Client: This site on a peptidase S9 prolyl oligopeptidase catalytic domain-containing protein from Bacillota is mostly loops, with acidic side chains and backbone groups mixed among hydrophobic residues. How does a nanobody cover the greasy parts while satisfying the polar ones?

The target sequence: MGWSVFQYENNFISTTREEANGIPFLKFRPKGYEGALPTVIFYHGWHSSKEFIRFNAMTIATFGYQIIVPDALHHGERDVIDYDNPGTIEKYLWKIILQSIRESRQFIDTIVNHHEADATRLGIMGSSMGAITAGGILVENPDVKCLIGLNGTFAWQEAIKRKYMPEPSEVDKELIRCYDPLNNRDKIKEKAILILHGVGDTSVPIETQRLFYNEVRPLYIKKPSNIQLIEVSNINHKITMGMMEDAVTWLKEHL

The starting nanobody: QVQLVESGGGVVQPGRSLRLSCAASGFTFNWSYMGWYRQAPGKQRELVAYISSSGDETRYADSVKGRFTISRDNSKNTMYLQMNSLKPEDTAVYYCARAYYKSDRADYWGQGTQVTVSS

Predicted starting complex, target first:
Amino acid sequence: MGWSVFQYENNFISTTREEANGIPFLKFRPKGYEGALPTVIFYHGWHSSKEFIRFNAMTIATFGYQIIVPDALHHGERDVIDYDNPGTIEKYLWKIILQSIRESRQFIDTIVNHHEADATRLGIMGSSMGAITAGGILVENPDVKCLIGLNGTFAWQEAIKRKYMPEPSEVDKELIRCYDPLNNRDKIKEKAILILHGVGDTSVPIETQRLFYNEVRPLYIKKPSNIQLIEVSNINHKITMGMMEDAVTWLKEHL
Amino acid sequence: QVQLVESGGGVVQPGRSLRLSCAASGFTFNWSYMGWYRQAPGKQRELVAYISSSGDETRYADSVKGRFTISRDNSKNTMYLQMNSLKPEDTAVYYCARAYYKSDRADYWGQGTQVTVSS
């Protein structure tokens, strides 16, 4: 039995465990619907798994979206490592993020071709490590229409400089520079980007998302409402029900 | 490289208070569990308190519950130990440490600060 906080039978949402290209994932799909659906791939955080965000995925799925939740490398069913050791994050965090980006194009192709995803209505979302990952996936995948980040950063080099994120290995620094969403403004402008962040977040402080928003928002000349930062007062590094409401509202508008 | 520097130790009378500080550098403090440990002469080093990366979860040795409070300020890369109602039994070298997740173990230690409680 895999690690799971919630194991719900849901009368309205089909939940299945699937696998694509060696990547285990959960698929949440409204029951009674056949054919392609708007689809969001939802990336989990550090020391978590696809099961850990089941409730959030089910909530979004109730509004007519297919939700795909893969395990990141070394999480869930993918060769779990020693998360108890404090040195582990220094060694693996960026490698795991970069691996998800490297595998994303083929993974998305498989979801579209074999899991009834509407190729014109694809979104990426994530929380914490998963939000950082989702930002890089947007940069790598031009067909993705919408990005939702919860308690992450889209200014990676700045977050590293500020010590919000671990120092990457020398080998990874060039890839981090290349995929940093702040360094790819030309590829991500006009995409629908929602940033949700707890103002009291002491794990990934809000300041680098404020920086990203301020640098990128002026480029949204034709549709300024296609990028939004929602700051959630009195919340640390957590997903709230209000954030889920904001995410669904965004998807209805932009996906 | 990891550096942990303790301060705030000293000699105090029983019943008084001290506040220890630990300045951390060379690693991602915001994502690290931290702990205070102590070692009395001739005894093994023991966990006094630890605190989760966010500060939301804390744990204390039974001998200090209700008297000591661990805290952290992630904006300053600093951990604290407020020690109230000090007893002679609290006399020890106190160490700041980077802790394993939900464990009495640590992988890096400061040099320690002496706390002496005597009349």

Consultant: The structures and binding effects here are plausible, but they are predictions, not measurements. Numbering runs sequentially along each chain, without an antibody scheme.

In the starting binder's CDR1, Trp31 lies among hydrophobic target residues and Thr28 hydrogen-bonds to target Glu90. CDR3 covers the target's Asp84 to Pro86. Binder Asp56 forms a salt bridge with target Lys238, and framework Asn74 hydrogen-bonds to the backbone of target Thr202. Each candidate is compared with the parent, the best design so far.

Client: What does F27I do in CDR1?

Consultant: It is predicted to bind far worse. Binder Phe27 only grazes target Glu90, and the candidate cannot be placed reliably, so direct contacts do not explain the loss. The ring may support the loop's shape in this parent.

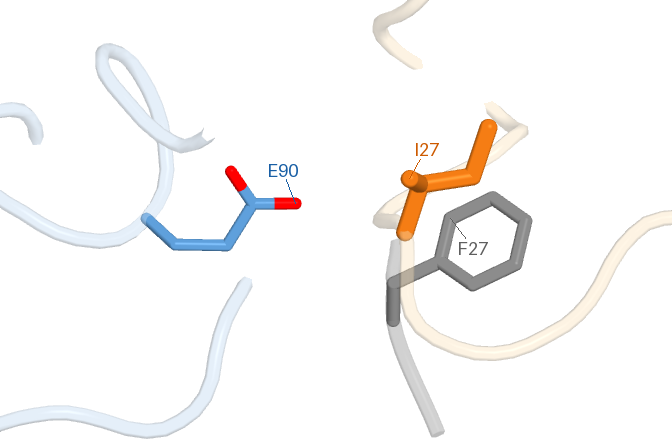
F27I near target Glu90, with the old side chain gray, the new one orange and target residues blue. Here and below, any dashes link polar atoms that lie close in one sampled model; a bond that most other predictions lack is treated as absent in the text.

Client: And N30I, in the same loop?

Consultant: Predicted binding is far worse. Binder Asn30 rests against target Ser203, while the isoleucine version has no dependable placement. A branched hydrocarbon may be a poor substitute for an amide beside this polar loop.

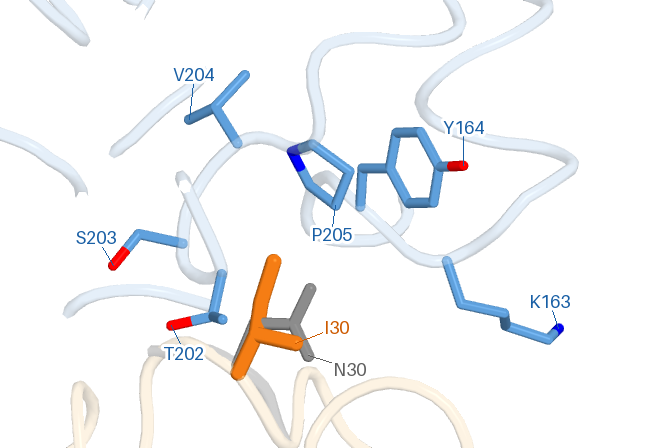
N30I laid onto the parent's pose, near target Thr202, Ser203 and Val204.

Client: What about Y100L in CDR3?

Consultant: That candidate is also predicted to bind far worse. Binder Tyr100 lies along target Asp84, Asn85 and Pro86. Leucine's contacts are uncertain, but it plausibly cannot cover that stretch as a flat ring does.

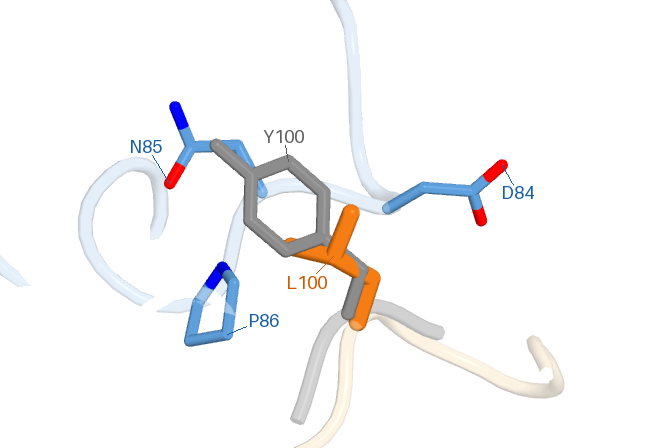
Y100L with target Asp84, Asn85 and Pro86.

Client: How does N30Y fare?

Consultant: It is predicted to bind worse. No trustworthy arrangement shows what replaces asparagine's contact with target Ser203. Tyrosine can still hydrogen-bond, but its polar tip sits much farther out, on a ring that may be too bulky.

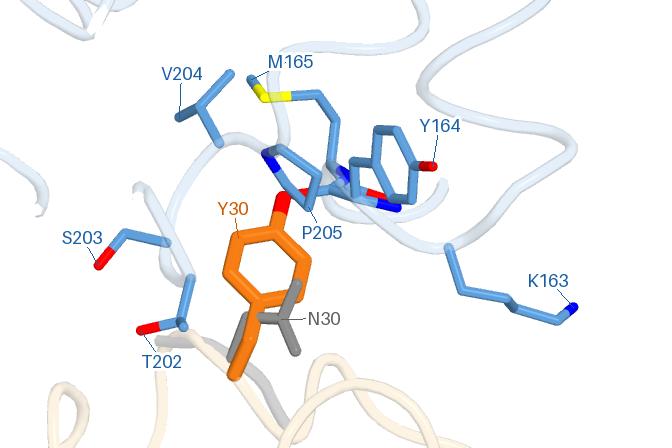
N30Y overlaid on the parent's pose, near target Tyr164, Met165 and Ser203.

Client: What happens with W31Y?

Consultant: The prediction is far worse binding. Binder Trp31 touches target Trp46, Ile89, Leu93, Met165 and Val204, and hydrogen-bonds to the backbones of Tyr164 and Ser203. The candidate's position is unresolved; presumably the smaller ring cannot reproduce that combination of hydrophobic coverage and polar geometry.

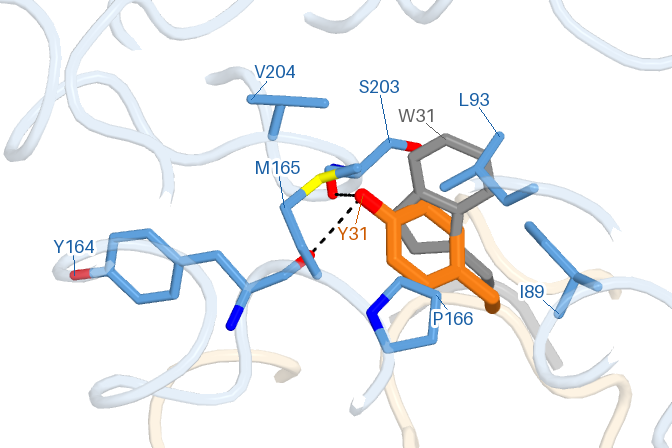
W31Y among target Ile89, Leu93, Tyr164, Met165 and Val204.

Client: And S54Y, in CDR2?

Consultant: It is predicted to bind far worse. Binder Ser54 just brushes target Thr202 and Asn236, and with tyrosine no convincing complex emerges. Crowding is one possible reason, since light contact need not mean spare room.

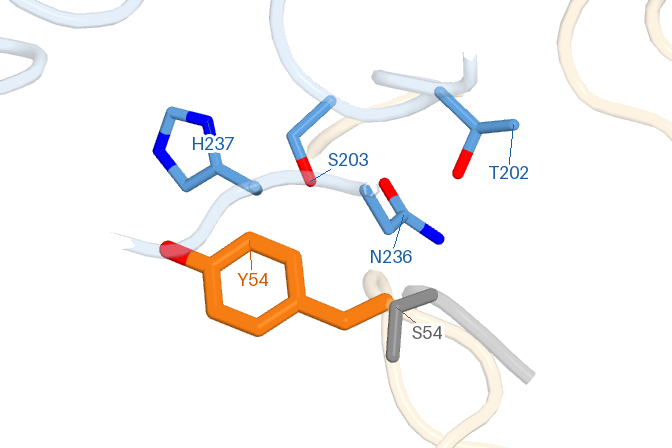
S54Y with target Thr202, Ser203, Asn236 and His237.

Client: What does F27T give?

Consultant: Far worse predicted binding. As with isoleucine, the candidate has no reliable placement, and phenylalanine's faint contact with target Glu90 explains little. Both smaller residues may unsettle CDR1 in the starting design, which remains the parent.

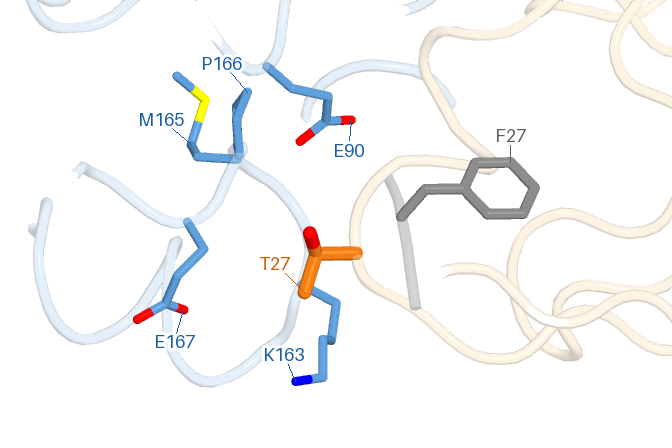
F27T laid onto the parent's pose, near target Glu90, Met165 and Pro166.

Client: How about A99K in CDR3?

Consultant: This one is predicted to bind better and becomes the parent. Binder Ala99 skims target Pro86, and lysine skims both Pro86 and Asp84. Such light contacts do not account for the gain. A positive charge near an acidic residue may help, although no salt bridge appears.

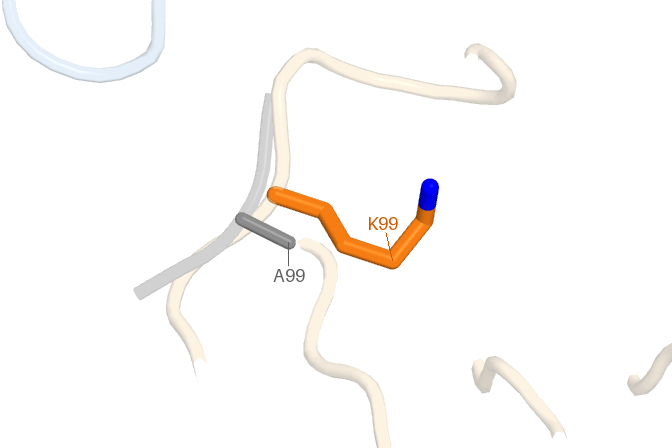
A99K, with no target residue close enough to be drawn.

Client: With Lys99 in place, what does N30F do?

Consultant: The candidate is predicted to bind far worse. In this parent, Asn30 touches target Ser203 and hydrogen-bonds to the backbone of Thr202. Where phenylalanine would sit is unclear, but its side chain adds bulk and cannot make such a bond.

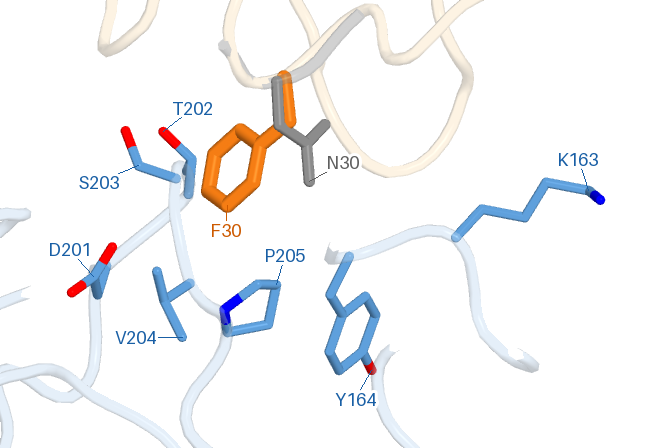
N30F overlaid on the parent's pose, near target Tyr164, Thr202 and Ser203.

Client: And T28K?

Consultant: Binding is predicted to be far worse. Binder Thr28 hydrogen-bonds to target Glu90 through both backbone and side chain, and lies against Met165 and Pro166. Lysine offers a complementary charge, yet yields no credible placement. Its length probably does not suit the space threonine occupies.

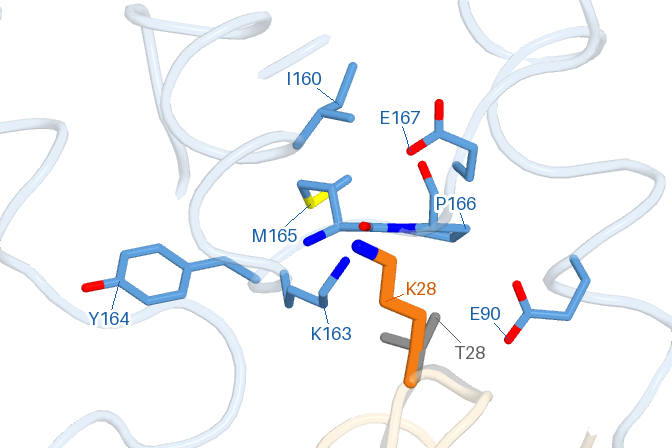
T28K laid onto the parent's pose, near target Glu90, Met165 and Pro166.

Client: What comes of Y101R in CDR3?

Consultant: It is predicted to bind better, so it joins A99K in the parent. Arginine keeps tyrosine's contacts with target His47 and Asp84, including the backbone-to-backbone hydrogen bond with Asp84, and its backbone makes a further bond to that residue.

Elsewhere, the backbone of binder Lys102 now bonds to target Asp84, and binder Arg98 gains a salt bridge with target Glu90, while Thr28 loses its side-chain bond to that glutamate. The gain may come from CDR3 settling more favorably around Asp84, helped by the added positive charge.

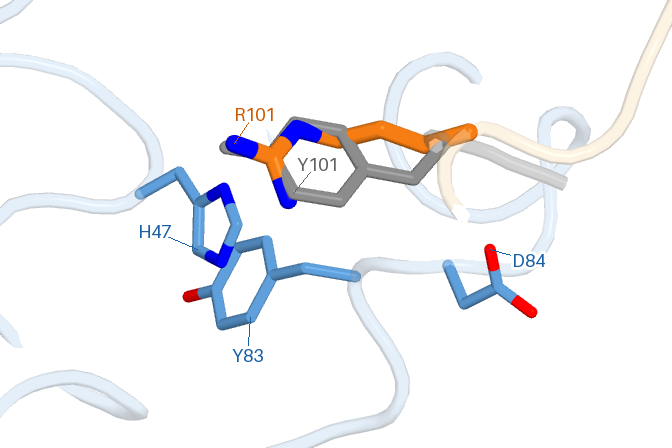
Y101R with target His47, Tyr83 and Asp84.

Client: How does N30D do on that parent?

Consultant: It is predicted to bind far worse. Binder Asn30 still meets target Ser203, whereas the aspartate candidate cannot be positioned with confidence. The two are nearly the same size, so bulk cannot explain every loss here. The position seems to need something compact, polar and neutral.

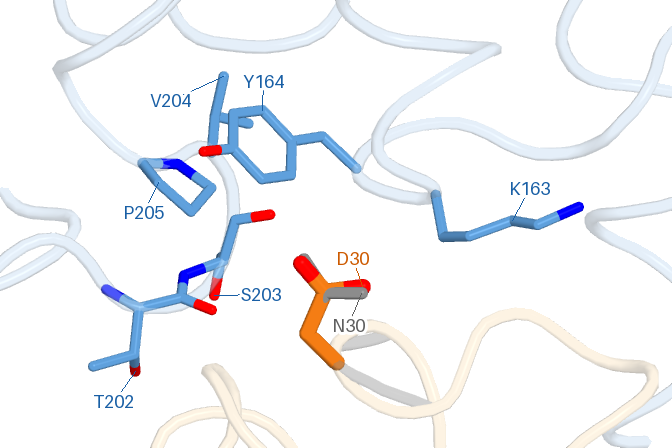
N30D overlaid on the parent's pose, near target Thr202, Ser203 and Val204.

Client: What about Y100I?

Consultant: Predicted binding is worse. Isoleucine still reaches target Asp84 and Pro86, but misses Asn85. Binder Arg98 loses its salt bridge, and Arg101 loses its contact with target His47 and its added bond to Asp84. Binder Thr28 regains its bond to target Glu90 and Lys102 settles against Asp84, apparently without making up the difference.

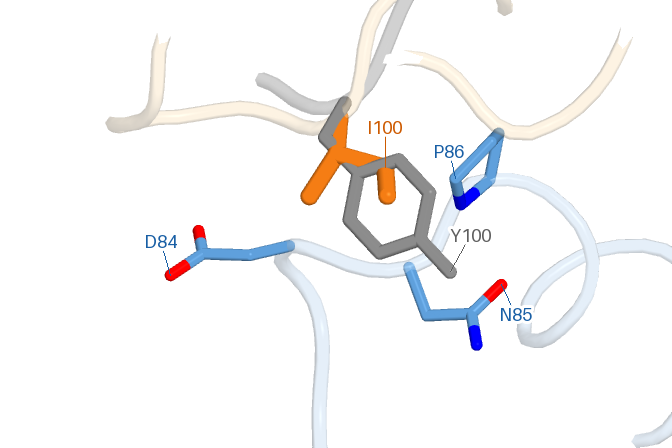
Y100I with target Asp84, Asn85 and Pro86.

Client: And Y100L, now alongside Lys99 and Arg101?

Consultant: Again it is predicted to bind far worse. Leucine likewise keeps target Asp84 and Pro86 and gives up Asn85. The binder's Arg98 salt bridge disappears as the Thr28 bond returns. Both aliphatic mutations suggest that tyrosine's reach helps seat CDR3, though the contacts do not explain why leucine costs more.

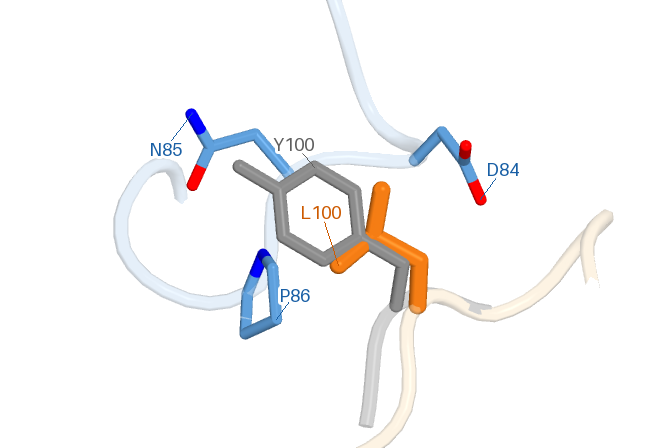
Y100L beside target Asp84, Asn85 and Pro86.

Client: What does F27I do on this parent?

Consultant: Here it is predicted to bind better, and it is carried forward. Isoleucine, like phenylalanine, only grazes target Glu90, but its neighbor's contacts change. Binder Thr28 trades target Met165 for Ile89 and recovers its side-chain bond to Glu90. Binder Lys102 gains contact with target Asp84, while Ser54 loses a backbone bond to target Thr202.

The same mutation is predicted to bind far worse in the starting design, so its effect depends on A99K, Y101R or both. Perhaps a better-seated CDR3 lets CDR1 rearrange usefully.

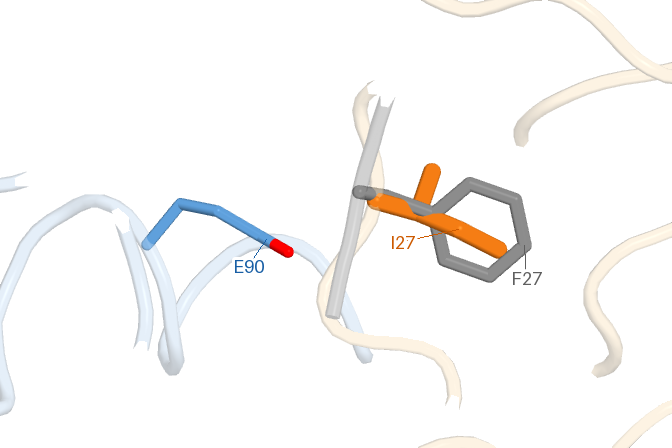
F27I beside target Glu90.

Client: Which candidate ranks highest overall?

Consultant: The one combining F27I, A99K and Y101R. It is predicted to bind far better than the start, with a confidently modelled interface.

Its sequence: QVQLVESGGGVVQPGRSLRLSCAASGITFNWSYMGWYRQAPGKQRELVAYISSSGDETRYADSVKGRFTISRDNSKNTMYLQMNSLKPEDTAVYYCARKYRKSDRADYWGQGTQVTVSS

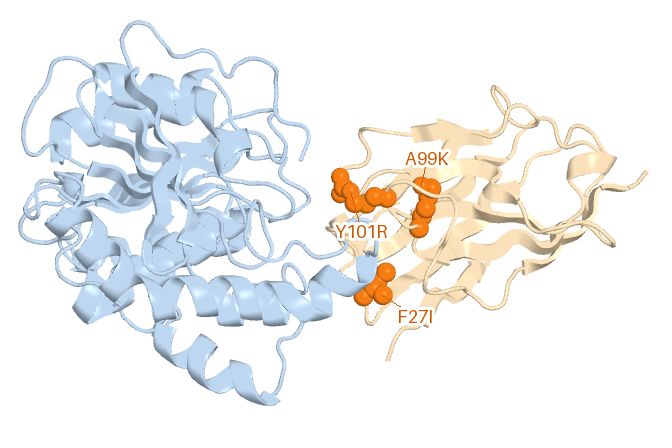
The whole final complex, with the target pale blue, the binder pale orange and the side chains changed by F27I, A99K and Y101R as orange spheres.

Client: So what does this target want from a binder?

Consultant: In CDR1, the predictions favor a short hydroxyl side chain at 28 for target Glu90, a neutral amide at 30 beside Ser203, and tryptophan at 31 for the hydrophobic patch. Framework Asn74 adds a bond to the backbone of target Thr202.

In CDR3, they favor Tyr100 across target Asp84 to Pro86, flanked by basic residues: Arg98 pairs with target Glu90, Lys99 adds charge, and the backbones of Arg101 and Lys102 hold target Asp84. Isoleucine at binder position 27 is favored only with that CDR3 among those tried.

They argue against tyrosine at 31 or 54, branched aliphatic residues at 100, bulky, hydrophobic or acidic residues at 30, and lysine at 28. Positive charge appears useful only where the side chain also fits.